# A minibinder against a Janibacter PRC-barrel protein

The starting design is a 94-residue minibinder whose target is a PRC-barrel domain-containing protein from Janibacter. Its N-terminal loop runs along a target strand, while its helices rest against a target helix and nearby strands. However plausible, all structures and binding effects here are computed predictions, not measurements.

Target: MKGKQMVVPDEGTSRALCRYLGRRVHSTDGRTLGVVADVLADARSGAVQWLVVRVAGMRPRYRTVPVNVSIEVRGRLVVPTSRHMLLAGPPVELGVALTSPDELRLRAHWTTH

Starting design: MKKNSKYVSFGDRFILYLLLKRGLITEEQYNNVPSSIKNELLDFLERLSETDDDEINFKGLRRVFRKLKKKAGIEVSDEEIRKILDEIKEERRQ

Co-folded model of the target and the binder:
């Protein structure tokens, strides 16, 4: 396996890591959804596209959220979903690469079409 | 499933990247830190979002770095720990 293309994040990726990583994520109704456990950046551009959220609860469950649906509201990081809808999405594991089929399933989940 | 990934993950190595950028560790060290230390750094980042008490945060990161010294021989001074925390705090300001 030759996946060492990203030894050092670029400046934009580093700023996004500081901004998102470890932050608590809330639904629009104020409930805690979980904590950002990882950030996924486009391998070519370095642009952060996805947040991996450890969903609040006893079991370690991870779900992936597009960065572009997240907003800052009164200093809180908010995603317009519910815990139920978040958990209904495709499960992921930390450190596992996101394949093209996985990305398609994620995009389908996060769209009303 | 693992090949052809269009995305890369940085969550478990962010603090280590800040050490690398400051010249406090080598690239070899950056790539080879034990998973237990990486997990503790992620846990620290979660707690960092829960308090803005500078001394609590300093002591929390220093504790993880004591384990980094013990397991990998990497020593980070108190001054550098505070600089790392200042950098994270600055980036989270809107």
């Amino acid at each position: 396996m030759k996946g060492k293309q990203m030894v050092v994040p670029d400046e934009g990726t580093s700023r996004a890591l500081c901004r998102y990583l470890g932050r608590r994520v809330h639904s629009t109704d104020g409930r805690t959804l979980g904590v950002v456990a990882d950030v996924l950046a486009d391998a070519r551009s370095g642009a952060v596209q996805w947040l991996v959220v450890r969903v609040a609860g006893m079991r370690p469950r991870y779900r992936t959220v597009p960065v572009n649906v997240s907003i800052e509201v009164r200093g809180r990081l908010v995603v317009p979903t519910s815990r139920h809808m978040l958990l209904a999405g495709p499960p992921v594991e930390l450190g596992v690469a996101l394949t093209s089929p996985d990305e398609l399933r994620l995009r389908a989940h996060w769209t009303t079409h | 499933m693992k090949k052809n990934s269009k995305y890369v993950s940085f969550g478990d190595r962010f603090i280590l990247y800040l050490l690398l950028k400051r010249g406090l560790i080598t690239e070899e060290q950056y790539n080879n830190v034990p998973s237990s230390i990486k997990n503790e750094l992620l846990d620290f980042l979660e707690r960092l979002s829960e308090t803005d008490d500078d001394e609590i945060n300093f002591k929390g990161l220093r504790r993880v770095f004591r384990k980094l010294k013990k397991k990998a021989g990497i020593e980070v001074s108190d001054e550098e720990i505070r600089k790392i925390l200042d950098e994270i705090k600055e980036e989270r300001r809107q």

Each trial mutates the best binder so far, the incumbent, which is replaced only by a predicted improvement.

## Around the target's N-terminal segment

Trial 1. E27Q neutralizes a helix 2 glutamate resting on target V7. True or false: predicted binding weakens?

Prediction: False; it is roughly equal, and the starting design stays. Q27 only grazes target V8, and the charge seems to matter little.

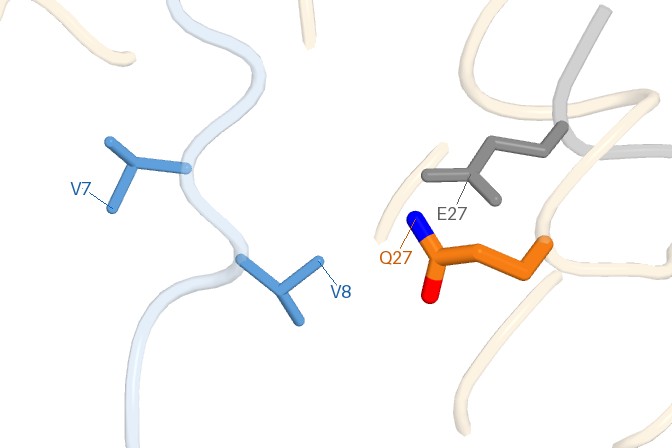
E27Q beside target V7 and V8, with the old side chain gray, the new one orange and target residues blue. Here and below, any dashes link polar atoms that lie close in one sampled model; the text follows the consensus of the predictions, so the two can differ.

Trial 2. F10N replaces a loop residue touching target M6, P9, T13 and L17; E91Y replaces a helix 5 residue against target R15 and C18. Is modelled binding preserved?

Prediction: No, it is reduced. N10 gains a backbone hydrogen bond to target V39 but leaves M6 and P9, and Y91 keeps only C18. Lost packing at either position could be responsible.

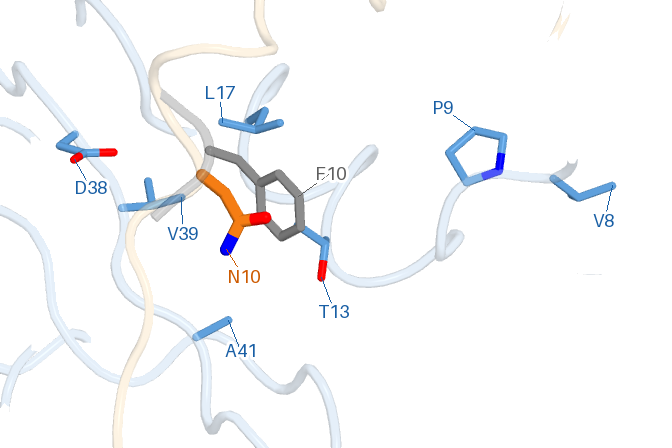
F10N among target P9, T13, L17 and V39.

Trial 3. F10W enlarges that same loop residue, while E50A trims one that grazes target R24. Is less affinity expected?

Prediction: No, about the same, so neither mutation is kept. W10 covers target V7, V8, P9 and L17, suggesting room for a larger aromatic ring.

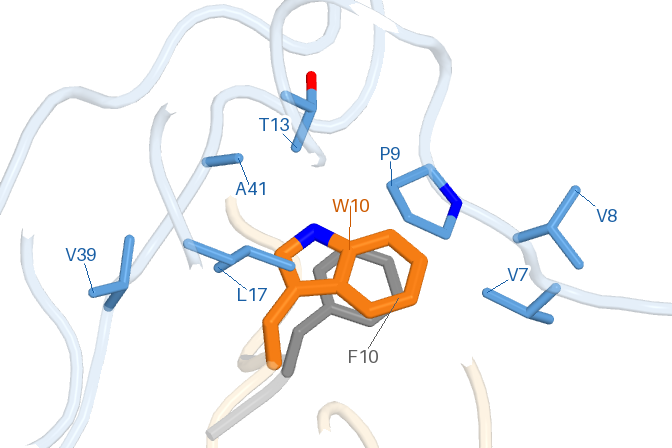
F10W near target V7, V8, P9 and L17.

## The target's strands and the binder's loop

Trial 4. L42F changes a helix 3 leucine that scarcely reaches target A37. Does the modelled fit improve?

Prediction: Yes, binding improves, and L42F is carried forward. F42 spreads over target L21, G22, V35, V36 and A37. Its broad ring probably covers a nonpolar patch that leucine leaves open.

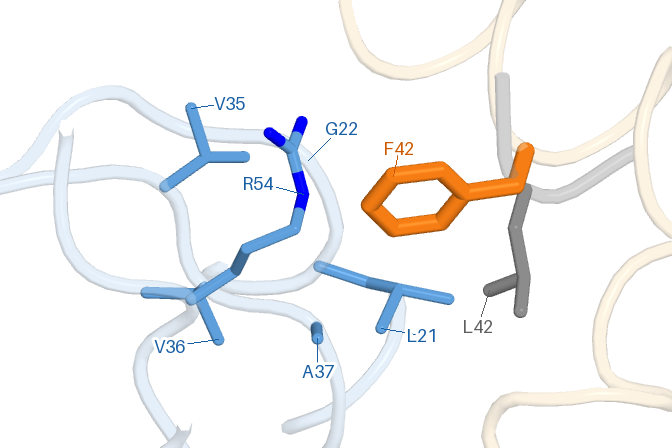
L42F with target L21, G22, V35, V36 and A37.

Trial 5. Y7F removes the hydroxyl from a tyrosine hydrogen-bonded to target Q49, W50 and E103; V8E puts a charge where valine meets target A41 and A43. Good or bad for predicted binding?

Prediction: Bad. F7 keeps the packing without those hydrogen bonds, and E8 stops packing against A41. Either loss may contribute.

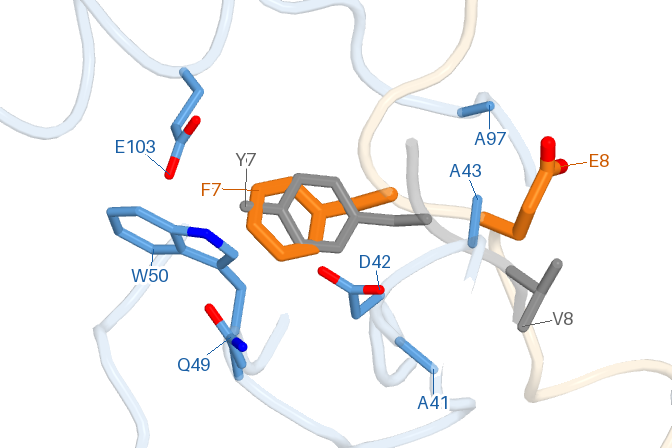
Y7F and V8E near target A41, A43, Q49, W50 and E103.

Trial 6. F10L replaces a ring now lying on target V7, V8, P9 and T13, and E91D shortens the side chain against target R15 and C18. Should we expect worse binding?

Prediction: Yes, worse than the incumbent. L10 shifts to target L17 and A41, while D91 loses R15. Both replacements may be too short to maintain the earlier contacts.

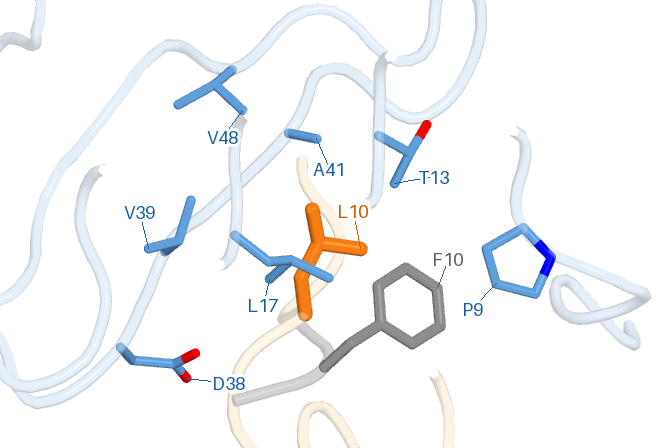
F10L among target P9, T13, L17 and A41.

## The binder's helices and the loop's flank

Trial 7. A72T alters a helix 4 residue with no lasting target contact. True or false: the variant is predicted to bind less tightly?

Prediction: True. T72 also stays clear of the target, and the contacts do not explain the decline.

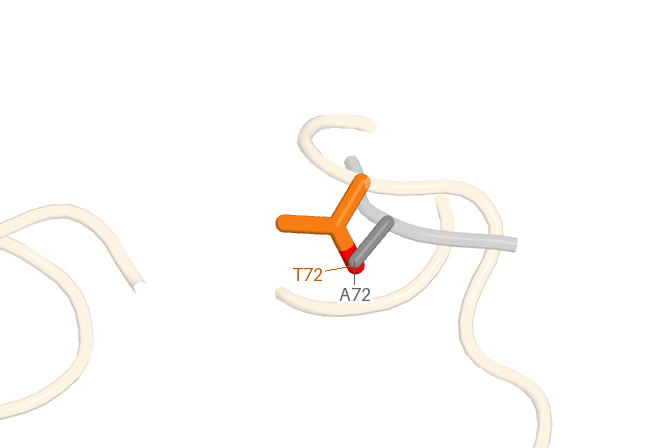
A72T, with no target residue close enough to draw.

Trial 8. S5Y enlarges a loop serine that skims target A43 and A97; F14S removes a helix 1 ring from target L17, C18 and L21. Does computed binding hold up?

Prediction: It holds and improves, so both mutations join the incumbent. Y5 lies on target A97 and T99, while binder S14 only brushes L17 and L21. Binder K6 switches its salt bridge from target E103 to D42. Added loop packing, relief of crowding at position 14, or both could account for the gain.

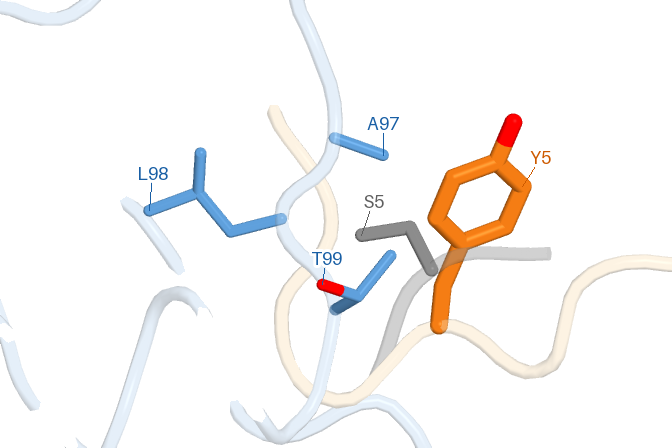
S5Y beside target A97, L98 and T99.

Trial 9. Y7M replaces the tyrosine hydrogen-bonded to target Q49, W50, E103 and R107, and V8L enlarges the valine on target A41 and A43. Does the variant retain less predicted affinity?

Prediction: Yes, it retains less. M7 fills the same site without those bonds, and L8 trades packing on A41 for target Q5. Nonpolar bulk may be insufficient at position 7, though V8L could also be responsible.

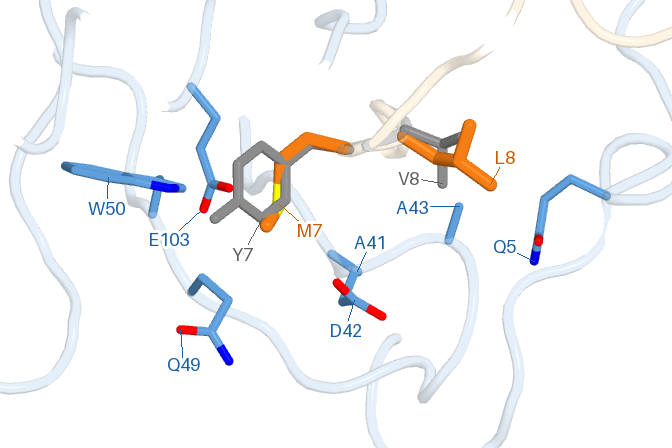
Y7M and V8L near target Q5, A41, A43, W50 and E103.

Trial 10. K38L replaces a helix 3 lysine that has no persistent target contact. Does the modelled interface improve?

Prediction: Yes, binding improves, and K38L is kept. L38 makes no stable contact either, although binder Y7, F10 and S14 gain packing on target L40, V39 and L21, respectively. The effect is presumably indirect, perhaps through a steadier helix.

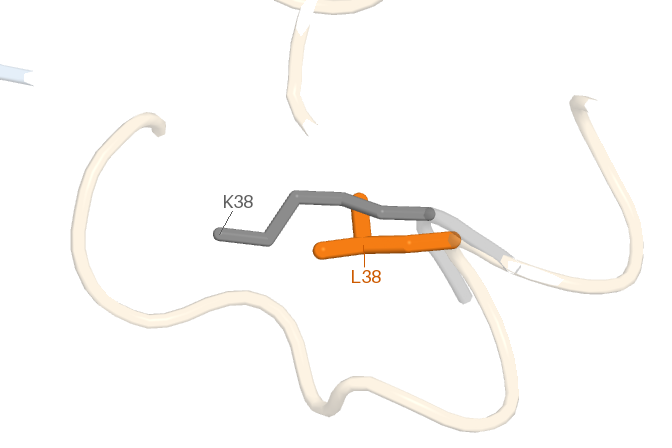
K38L, with no target residue within drawing range.

## The patch around target L21

Trial 11. F42I swaps out the ring covering target L21, G22, V35, V36 and A37. Is that expected to be good or bad for binding?

Prediction: Bad, by a large margin. I42 reaches only L21 and V35. Like leucine, isoleucine seems unable to span this patch as a flat ring does.

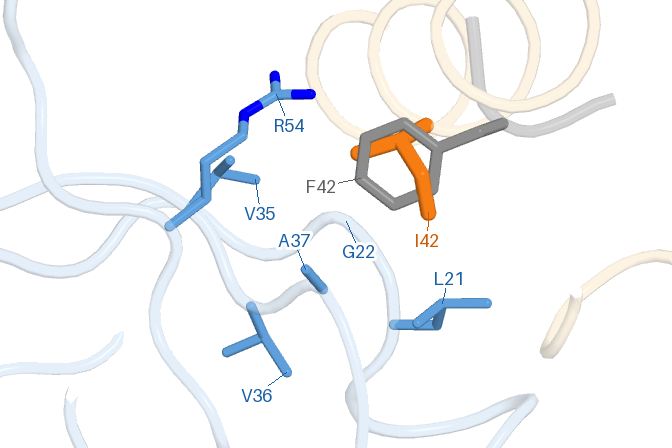
F42I with target L21, G22, V35, V36 and A37.

Trial 12. L45F enlarges a helix 3 leucine resting on target L21. Should predicted binding fall below the incumbent's?

Prediction: Yes, far below. F45 still touches only L21, while binder Y17 loses target L17 and binder E87 loses target C18. The extra bulk may disturb how neighbouring helices sit.

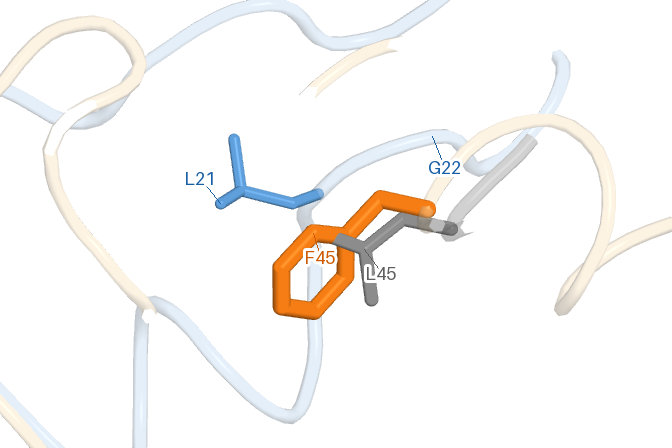
L45F beside target L21 and G22.

## The binder's loop and the target's first helix

Trial 13. Y5Q removes the ring on target A97 and T99; S9K replaces a serine that hydrogen-bonds to target D38 and touches G95. True or false: modelled binding loosens?

Prediction: True, and greatly. Q5 keeps only A97, and K9 contacts target G95 and V96 instead of pairing with D38. Binder K6 also loses its bonds to target D42 and L98, suggesting that one or both mutations unsettle the loop.

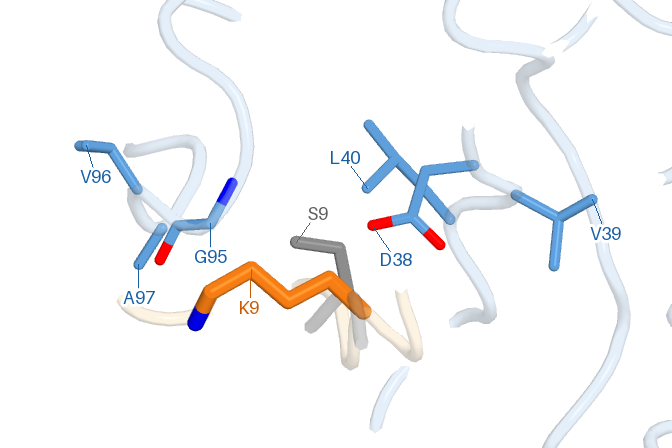
S9K near target D38, G95 and V96.

Trial 14. S14N enlarges the binder serine against target L21. Is predicted binding maintained?

Prediction: No, it drops. N14 still meets L21, but binder Y17 loses target T13 and binder L18 loses target S14. A larger side chain may nudge helix 1 out of place.

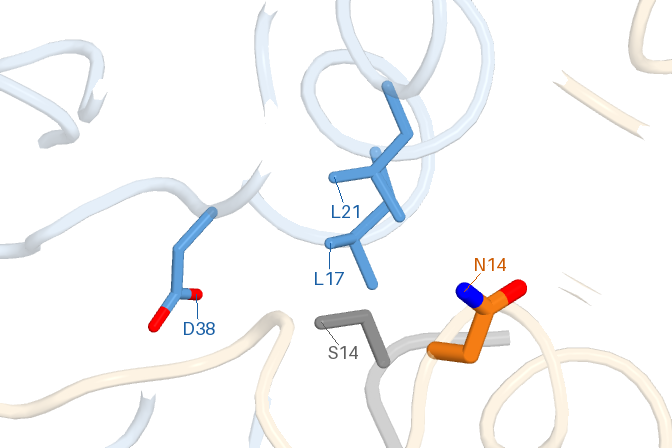
S14N with target L17, L21 and D38.

Trial 15. R92Q neutralizes a helix 5 arginine that lies against target R19 and R23, close to the latter's positive charge, and hydrogen-bonds to the target L21 backbone. Is computed affinity lower?

Prediction: Yes, far lower. Q92 keeps the packing and adds backbone hydrogen bonds to target C18 and R19, so local contacts do not explain the result. Binder F42 loses target L21 and G22, which may reflect a wider shift.

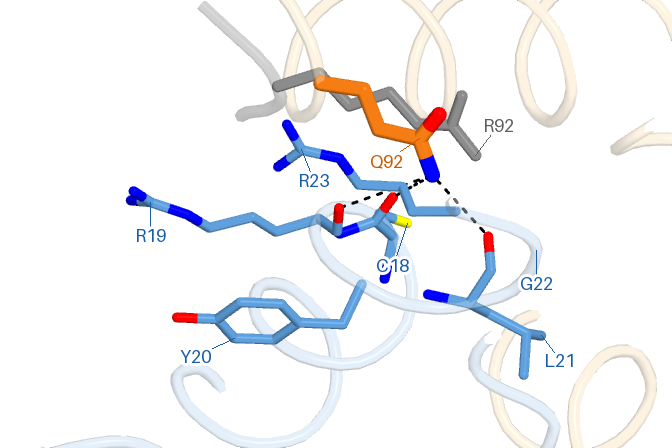
R92Q among target C18, R19, L21 and R23.

Trial 16. K6P replaces a lysine with a salt bridge to target D42 and backbone bonds to A43 and L98; V8L alters the valine on target P9, A41 and A43. Is a better fit predicted?

Prediction: No, binding worsens. P6 loses the D42 and L98 bonds, consistent with proline lacking both a charge and a backbone NH. L8 exchanges packing on P9 and A41 for target V7, which may also be costly.

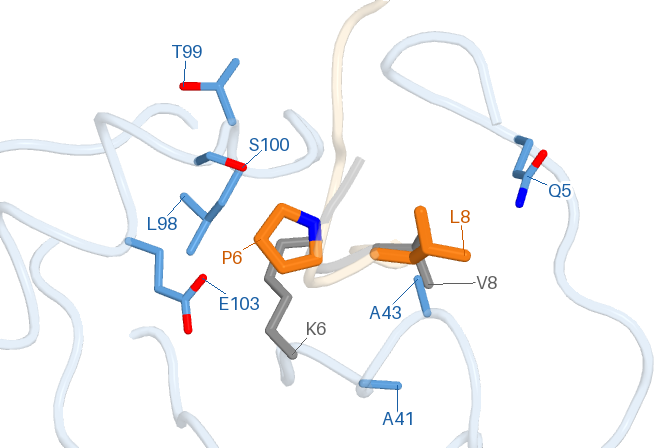
K6P and V8L near target A41, A43, L98 and T99.

Trial 17. V8R puts a positive charge in place of that same valine, and S14D puts a negative one where serine touches target L21. Good or bad for modelled binding?

Prediction: Very bad. R8 keeps its backbone bond to target A41 but rests only on A43, while D14 stays against L21. Charged groups probably suit these nonpolar surfaces poorly, though the effects cannot be separated.

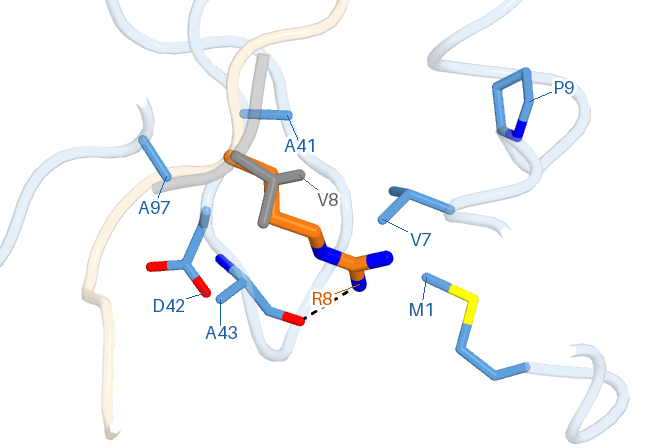
V8R with target P9, A41, D42 and A43.

Trial 18. S14L makes the binder serine beside target L21 larger and nonpolar. Should we expect it to bind worse than the incumbent?

Prediction: Yes, far worse. L14 contacts target L17 and C18 instead, and binder Y17 and L18 lose packing on the target helix. Since asparagine also fares worse than serine, size is a likelier cause than polarity.

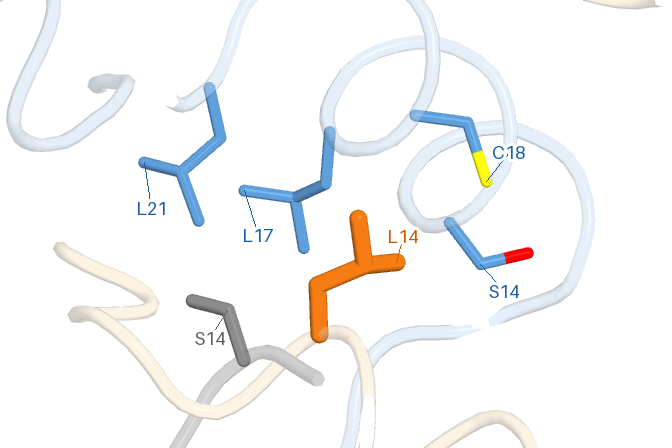
S14L near target S14, L17, C18 and L21, with the old binder laid onto the new pose.

## The whole interface

The best design carries S5Y, F14S, K38L and L42F. It has a confidently modelled interface and is predicted to bind far better than the start.

Final design: MKKNYKYVSFGDRSILYLLLKRGLITEEQYNNVPSSILNELFDFLERLSETDDDEINFKGLRRVFRKLKKKAGIEVSDEEIRKILDEIKEERRQ

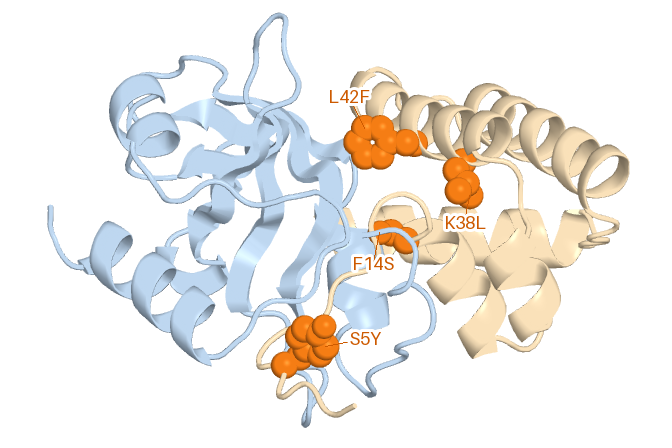
The final complex, with the target pale blue, the binder pale orange and side chains that differ from the start as orange spheres.

What does this target want from a binder? The predictions favor a loop whose backbone hydrogen-bonds to target A41, A43 and L98. In the best design, binder Y5 covers target A97 and T99, binder K6 pairs with target D42, and binder Y7 combines ring packing with hydrogen bonds. Compact V8, small polar S9 and an aromatic residue at 10 complete the loop. These loop preferences are tentative, because all come from paired mutations.

Single mutations give clearer evidence on the binder's helices. The predictions favor phenylalanine at 42 over the target's L21 and V35–A37 patch, small serine at 14, leucine at 45, arginine at 92, and leucine at 38, outside the contact surface. They argue against extra bulk at 14 or 45, branched aliphatic residues at 42, glutamine at 92, threonine at 72 and, less certainly, charges at 8 or 9.